# Substitutions in a nanobody against an Aspergillus crystallin-domain protein

The target is a beta/gamma crystallin 'Greek key' domain-containing protein from Aspergillus: MVKVSQLTPLAAVLSGLASAASAQIGFCTDVNFGGTCINFPIVSDTCVDFKGGLTLLYHEVSSVIVPAGFICELYHDYGCTSSSITLLQGRWKGLFSVPNGSGSTMNFNDLTASFSCSPI

The starting binder is a 118-residue nanobody: EVQLQASGGGLVQPGGSLRLSCAASGITFRIFVMSWYRQAPGKQREVVATILFFGWPIYQDSVEGRFTISRDMAKNTVYLQMNSLKPEDTAVYFCNAYDIVRNSEEYWGQGTQVTVSS

Computed backbone of the complex, before any changes:
Amino acid sequence: MVKVSQLTPLAAVLSGLASAASAQIGFCTDVNFGGTCINFPIVSDTCVDFKGGLTLLYHEVSSVIVPAGFICELYHDYGCTSSSITLLQGRWKGLFSVPNGSGSTMNFNDLTASFSCSPI
Amino acid sequence: EVQLQASGGGLVQPGGSLRLSCAASGITFRIFVMSWYRQAPGKQREVVATILFFGWPIYQDSVEGRFTISRDMAKNTVYLQMNSLKPEDTAVYFCNAYDIVRNSEEYWGQGTQVTVSS
């Protein structure tokens, strides 16, 4: 399944209702929000490594929920470095084919070691 | 400075229960991921249970349903309630705090021995 993500707000990425909810990014270890899921509070513009107790997520993330009002980048290596994908607000049921900003897609399933989110 | 003090280990029979405690200081106003790890002789240290500051627990498959991680916000203490203990749970248990804001800062408590005697 190919999923297209745009950096523009709204129409190409379904945003969840997420009304009034605290800003949290959701990570799940299987596609379609399966496996082990965790909601993580967003600290804007802060790189979070999947270390310590978060090692359970290291290179295991298969689906993601990005809350309204945020854009998040997921990175292959610690420290928010190396290859990455950018996820607009919405429910990303799989990461096997994520737009890469050049008109193509890339597979980022089970490849995330760090992430950061910024308000939009 | 972050300091973690783990306690509550001991010797129990199979099927028994123990409750581990990890008293933390120096972690006010920070977002920490709190975890329990264990290390059996000759094995690598492994994460057993994790709890976010907001109370979201995650468990290793082998302990899910038997172990419960929780915390007392007023006492700055994280607990691991271990029920239905098995000989394979024998290990030194460690408390860990991971500071997501300061990127890769981990803090470890001293270990507490849990022995499940068959």

The site spans target strands (Gln24 and Ile38 to Pro41), loop residues including Val43, Val48, Asp49, Lys51 and Gly52, and a helical stretch from Gly53 to Leu57. Numbering is sequential along each chain and follows no antibody scheme. All structures and binding effects here are computed predictions, not experimental findings.

## I100G

Is I100G, in the binder's third binding loop (CDR3), deleterious to binding?

Result: Yes, it is predicted to be deleterious. Glycine removes a hydrophobic side chain and frees the backbone, but neither this candidate nor the start docks reliably, so contacts cannot explain the loss.

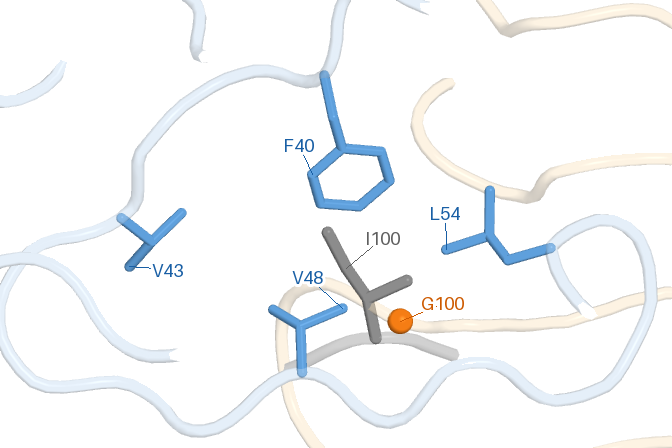
I100G, with the old side chain in gray, the new residue in orange and target Phe40, Val43, Val48 and Leu54 in blue. Each close-up shows one of several predicted models, with close polar atoms joined by dashes; the text follows the consensus of the predictions, so the two can differ.

## S104I

Does S104I make the starting design a weaker binder?

Result: Yes, weaker in the prediction. A small polar CDR3 residue becomes branched and greasy. With no trustworthy placement for either version, the cause is unclear, and the start is kept.

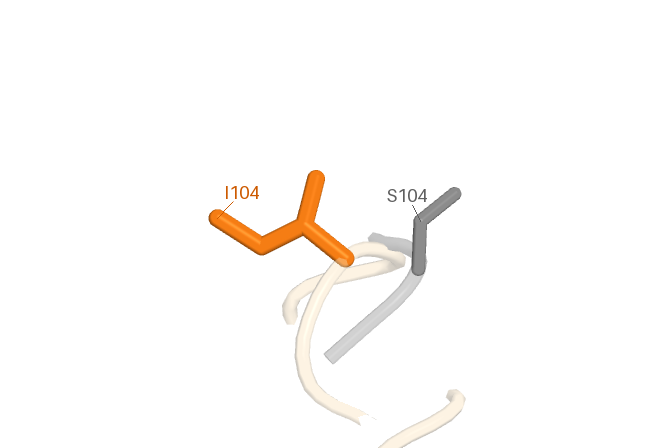
S104I, with the old binder laid onto the new pose and no target residue near enough to draw.

## V33F, L52R, F54L and N103R

Does a candidate with V33F, L52R, F54L and N103R bind better or worse than the start?

Result: Worse; predicted binding drops. The substitutions span all three binding loops and add two positive charges. The docking remains uncertain, and no single substitution can be blamed.

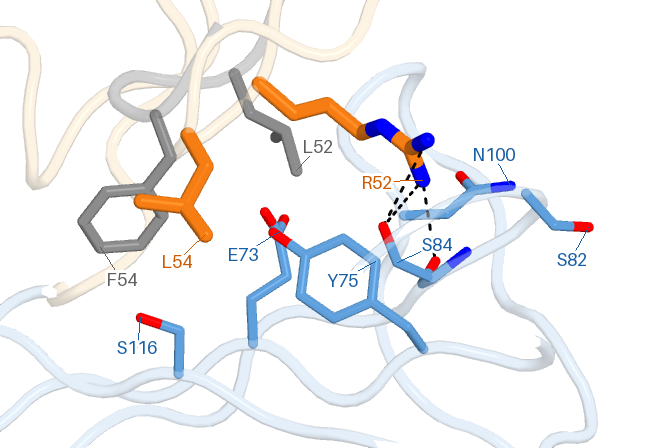
F54L and L52R, with the old binder laid onto the new pose, near target Glu73, Tyr75, Ser82 and Ser84.

## I58L and V101L

What should we expect I58L and V101L to do to binding?

Result: Probably strengthen it, and the model now settles on a pose. Binder Leu58, in CDR2, lies against target Thr36, Ile38, Leu56 and Leu57, while binder Leu101, in CDR3, meets target Val43. Leucine plausibly suits both largely hydrophobic patches, though the two contributions cannot be separated. This becomes the best design so far.

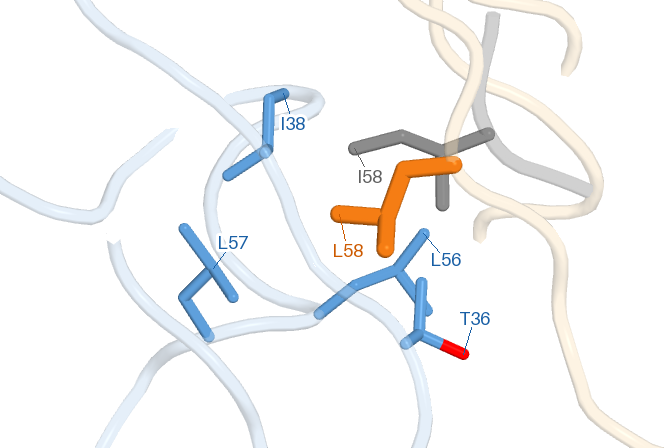
I58L among target Thr36, Ile38, Leu56 and Leu57.

## Y98I

Is Y98I harmful to binding?

Result: Yes, the predicted harm is large. Binder Tyr98 hydrogen-bonds to the backbone of target Asp49 and rests against target Lys51, Gly52 and Leu54. Isoleucine has neither the hydroxyl nor the broad ring, which may be why this candidate no longer docks convincingly. Tyrosine stays.

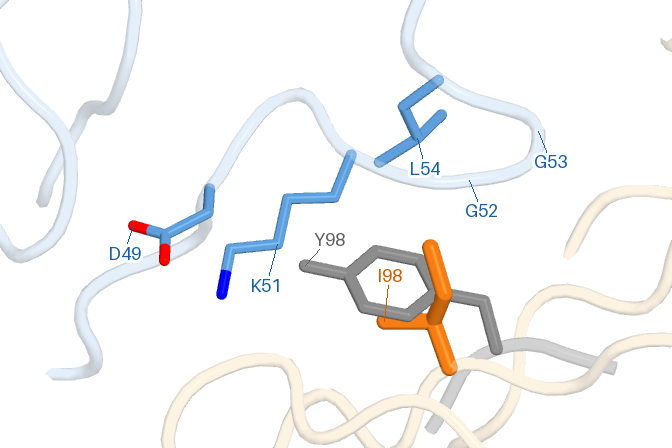
Y98I beside target Asp49 and Lys51 to Leu54.

## W56D

Does W56D, in CDR2, weaken the binder?

Result: No, it is predicted to be far stronger. Binder Trp56 leans on target Ile38 and Asn39; aspartate keeps the Ile38 contact and hydrogen-bonds to the Asn39 backbone. Nearby, binder Phe54 gains contacts with target Gln24 and Phe40. A smaller, polar residue may let the loop settle better along the strand. W56D is carried forward.

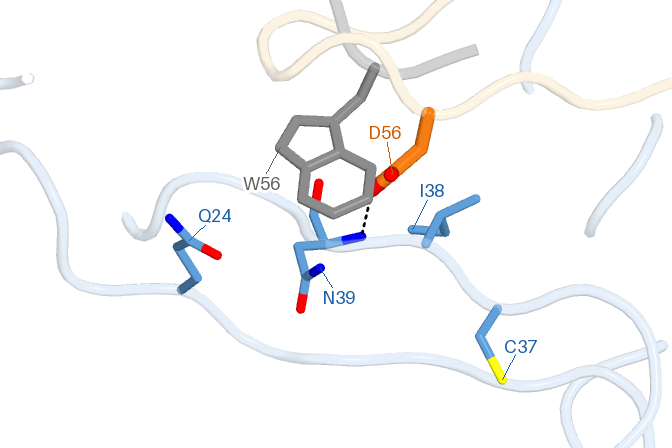
W56D with target Gln24, Cys37, Ile38 and Asn39.

## F53Q

Does the F53Q candidate bind better or worse than the best design so far?

Result: Better; modelled binding improves. Binder Phe53 makes no lasting contact with the target, whereas glutamine lies against target Phe40 and Pro41. Its flexible chain may reach a surface that the rigid ring misses, a reminder that polar residues can pack too. F53Q is kept.

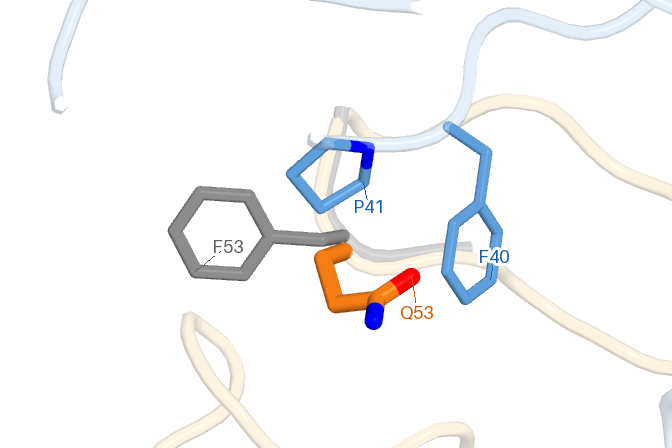
F53Q next to target Phe40 and Pro41.

## I100V and L101V

What, if anything, should I100V and L101V do to binding strength?

Result: Probably nothing, according to the model. Binder Val100 covers target Phe40 and Val48 as isoleucine does. Binder Val101 gives up target Val43 and only grazes Thr46, so the Val43 contact appears dispensable in this setting. Neither substitution is adopted.

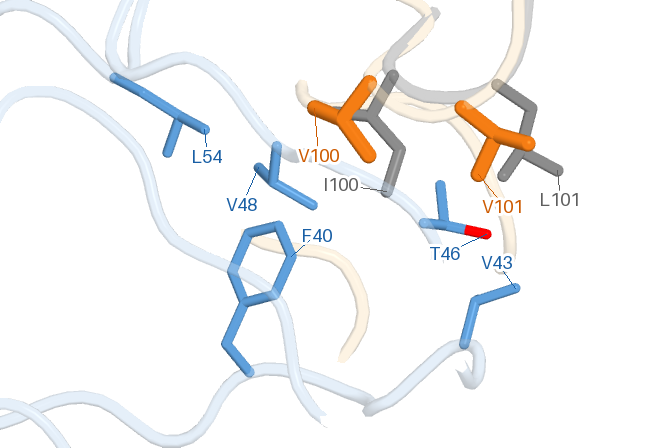
I100V and L101V with target Phe40, Val43, Thr46 and Val48.

## I31E and S104N

Are I31E and S104N deleterious together?

Result: No, the pair is predicted to be neutral. Binder position 31, in CDR1, has no steady partner as either residue. Binder Ser104 skims target Asp49, and asparagine adds only a faint touch on target Lys51. Both positions seem peripheral, and the best design so far stands.

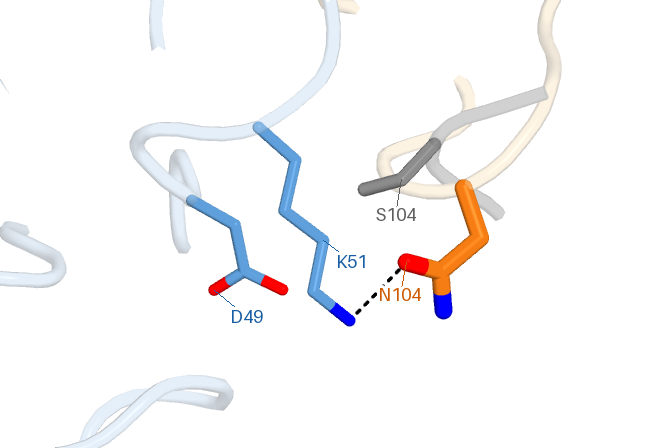
S104N near target Asp49 and Lys51.

## S35I

Does S35I make this a weaker binder?

Result: Yes, far weaker by prediction. Binder Ser35, in CDR1, just brushes target Gly53, and with isoleucine the model loses its reliable pose. Glycine has no side chain and allows a close approach, so a bulky residue opposite it may hold the proteins apart. Serine is retained.

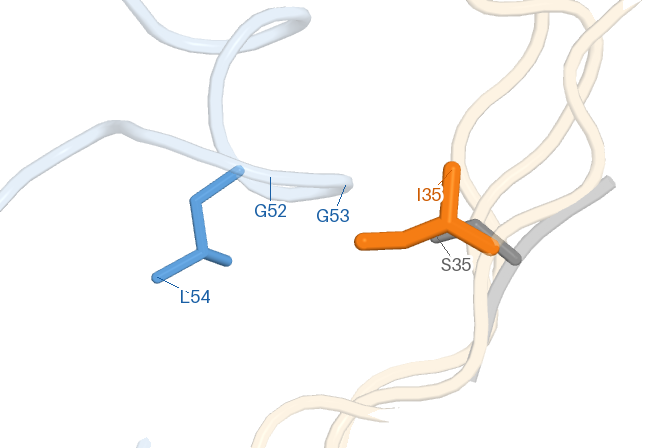
S35I laid onto the earlier design's pose, with target Gly52, Gly53 and Leu54.

## S35K

Would an S35K candidate bind better or worse?

Result: Much worse; computed binding falls sharply. Serine's light contact with target Gly53 again gives way to uncertain docking. Lysine is more flexible than isoleucine, but it is long and charged, and probably lacks room here too. It is not kept.

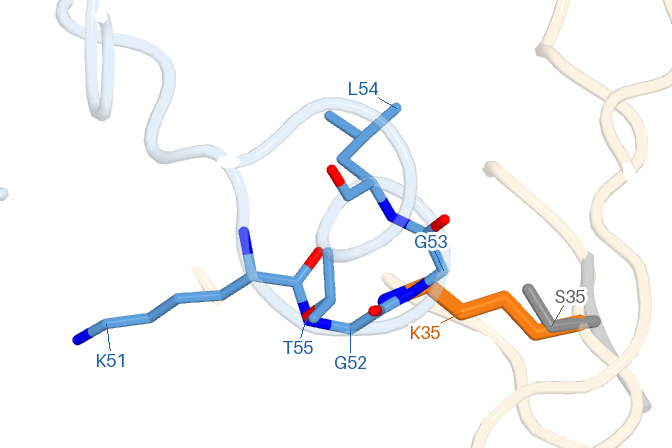
S35K laid onto the earlier design's pose, with target Lys51 to Thr55.

## F29I

What is F29I likely to do to binding?

Result: Probably nothing; the prediction is about the same. Neither residue at this CDR1 position holds a contact with the target. Binder Val33 picks up packing against target Gly53 without evident benefit, and the binder keeps Phe29.

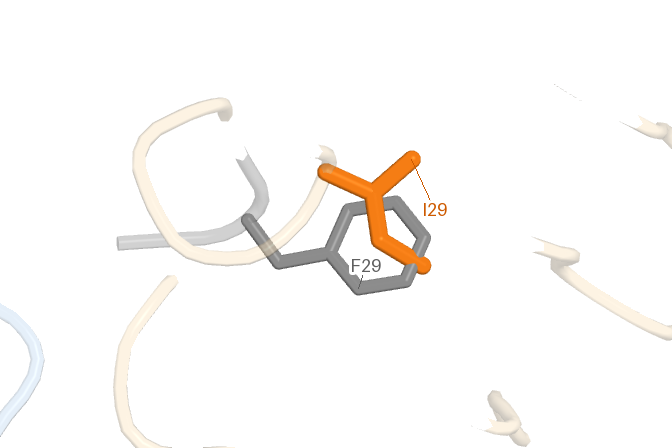
F29I, with the old binder laid onto the new pose and no target residue within drawing range.

## I31E, F54L, I100A and S104N

Is the combination of I31E, F54L, I100A and S104N deleterious?

Result: No, it is predicted to be advantageous, and all four are carried forward. Binder Leu54 keeps phenylalanine's partners, target Gln24, Asn39, Phe40 and Pro41. Binder Ala100 trades isoleucine's packing on target Phe40 and Val48 for glancing contacts with those two and target Cys47 and Leu54. Binder Glu31 has no steady contact, and binder Asn104 skims target Cys47 and Asp49.

Elsewhere, binder Val33 gains target Gly53 and binder Leu101 gains target Phe40. The smaller side chains may let their neighbors move in. Since I31E and S104N are neutral as a pair, F54L and I100A look the likelier contributors, but neither is isolated.

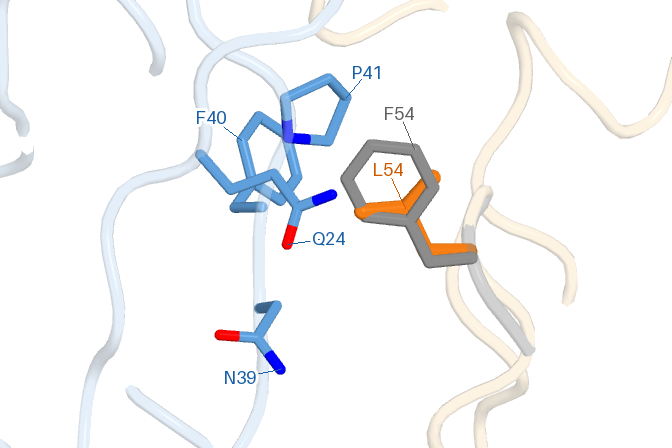
F54L against target Gln24, Asn39, Phe40 and Pro41.

## S35L, Y59M, Y98T and A100Y

Do S35L, Y59M, Y98T and A100Y weaken the binder?

Result: Yes, predicted binding is far weaker. Binder Thr98 lacks tyrosine's hydrogen bond to target Asp49 and only brushes Gly52 and Gly53. Binder Leu35 presses on target Gly53, binder Tyr100 meets target Phe40, and binder position 59 still grazes target Leu56.

Binder Tyr37 also loses its hydrogen bond to target Gly52, binder Glu106 its packing there, and binder Leu54 its packing on target Pro41. Earlier single substitutions cast suspicion on positions 35 and 98, without settling the blame. All four are dropped.

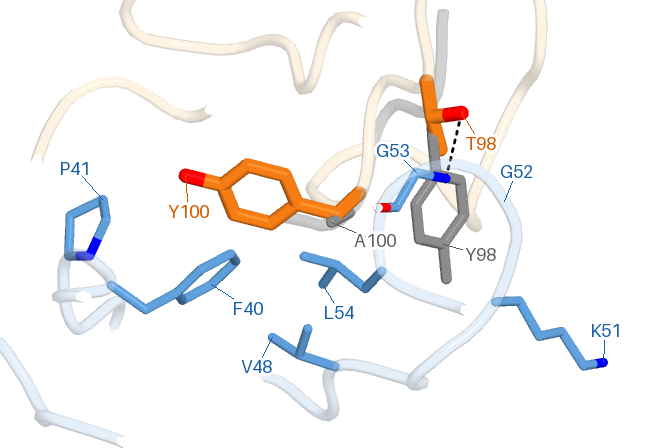
A100Y and Y98T with target Phe40, Pro41, Val48 and Lys51 to Leu54.

## S35G and N104D

Does a candidate with S35G and N104D bind better or worse?

Result: Worse; predicted binding drops. Binder Gly35 loses the touch on target Gly53, although binder Tyr37 gains a hydrogen bond to that residue's backbone. Binder Asp104 forms a salt bridge with target Lys51 but sits near the negative target Asp49. Charge repulsion, the missing serine or both could be responsible, and neither substitution is kept.

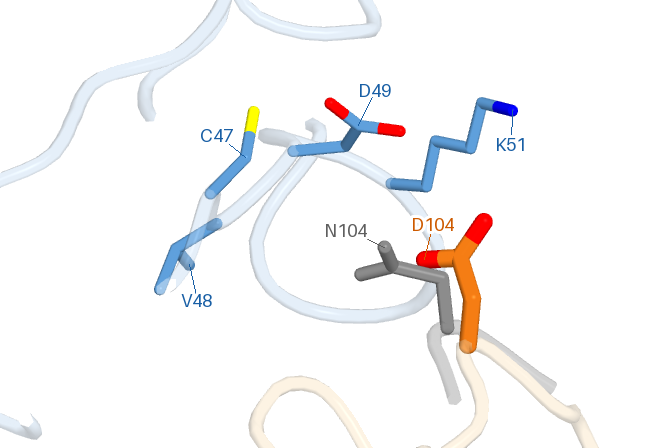
N104D with target Cys47, Val48, Asp49 and Lys51.

## S35T and D56F

What should we expect from S35T with D56F?

Result: Much weaker binding, by prediction. Binder Phe56 gives up aspartate's hydrogen bond to target Asn39 and its packing on Ile38, barely reaching Cys37. Binder Thr35 packs against target Gly53 and bonds to its backbone, while binder Thr50 loses its own bond there.

Binder Val47 and Leu54 also lose target Leu56 and Gln24, respectively. New contacts from binder Tyr98, Ala100 and Asn104 apparently fail to compensate. Either substitution might shift the interface, and both are discarded.

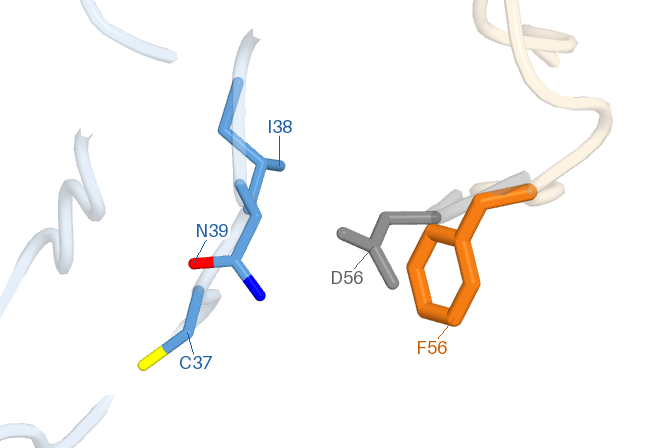
D56F beside target Cys37, Ile38 and Asn39.

## N104R

Is N104R detrimental to binding?

Result: No, it is neutral in the model. Where asparagine only skims target Cys47 and Asp49, arginine packs against both and forms a salt bridge with Asp49. The cost of shedding water and ordering a long side chain may cancel that gain. Asparagine stays.

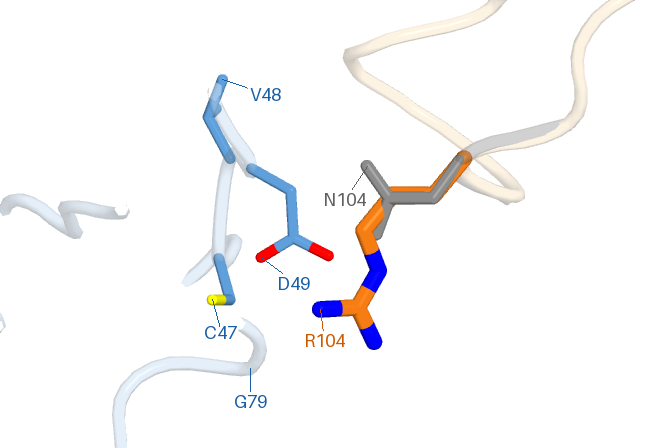
N104R with target Cys47, Val48, Asp49 and Gly79.

## T50S, L58V, L101R and E106R

Do T50S, L58V, L101R and E106R make a weaker binder?

Result: Yes, far weaker as computed, with no dependable pose. In the best design so far, binder Thr50 hydrogen-bonds to target Gly53, binder Leu58 fills the patch around target Ile38, binder Leu101 covers target Phe40 and Val43, and binder Glu106 rests on target Gly52. Trimming two contacting residues and making two others positive may disturb several areas at once, though the individual effects are unknown. None is adopted.

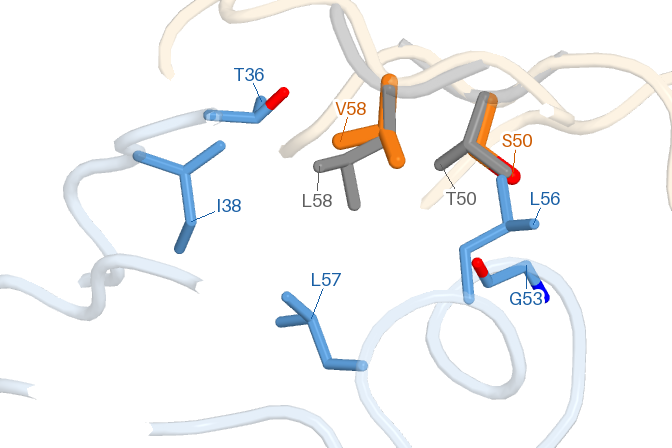
L58V and T50S laid onto the earlier design's pose, with target Thr36, Ile38, Gly53, Leu56 and Leu57.

## S35N

Would the S35N candidate bind better or worse?

Result: Much worse; predicted binding drops steeply. Asparagine turns serine's light touch on target Gly53 into packing and a backbone hydrogen bond, but binder Val33 loses target Gly53 and binder Glu106 loses target Gly52. Even modest polar bulk seems to prop the interface open, so that a local gain costs contacts around it.

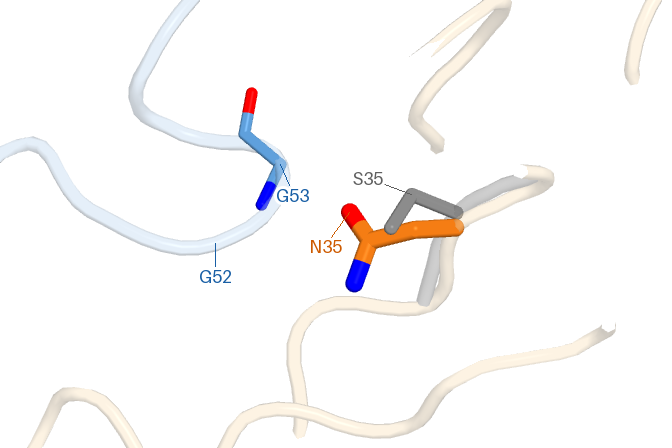
S35N facing target Gly52 and Gly53.

## The resulting design

The best design overall carries I31E, F53Q, F54L, W56D, I58L, I100A, V101L and S104N. It has a confidently modelled interface and is predicted to bind far better than the start.

Its sequence is: EVQLQASGGGLVQPGGSLRLSCAASGITFREFVMSWYRQAPGKQREVVATILQLGDPLYQDSVEGRFTISRDMAKNTVYLQMNSLKPEDTAVYFCNAYDALRNNEEYWGQGTQVTVSS

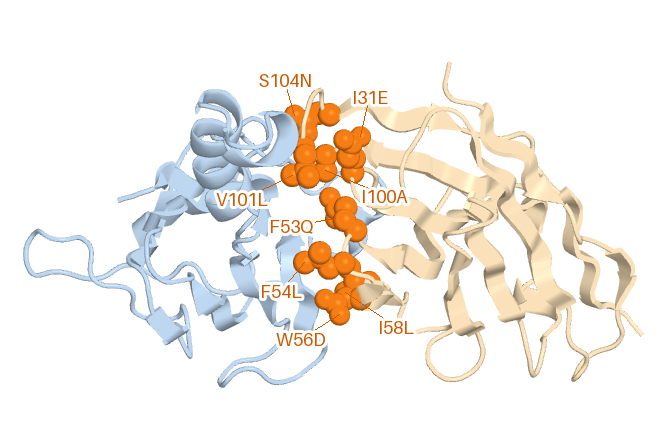
The whole final complex, with the target in pale blue, the binder in pale orange and side chains that differ from the start as orange spheres.

## What this target wants from a binder

The predictions favor a close fit around target Gly52 and Gly53. Binder Tyr37, in the framework, and Thr50 hydrogen-bond to their respective backbones, with binder Val33 and Glu106 packing alongside and binder Val47 on target Thr55 and Leu56. Binder position 98 favors tyrosine, which both packs here and bonds to the backbone of target Asp49. Binder position 35 does best as serine: every candidate with a larger residue fares far worse, and glycine, tried only alongside N104D, also loses.

Along the target strands, the predictions favor moderate side chains in CDR2. Binder Asp56, bonded to the backbone of target Asn39, beats tryptophan, and binder Gln53 beats phenylalanine. Binder leucines 52, 54, 58 and 101 supply hydrophobic packing around target Ile38, Phe40 and their neighbors, with alanine accommodated at binder position 100.

Binder positions 29 and 31 appear tolerant, and a salt bridge from position 104 brings no predicted gain. The things to avoid are bulk at binder position 35, losing binder Tyr98 and, probably, large aromatic rings at binder position 56.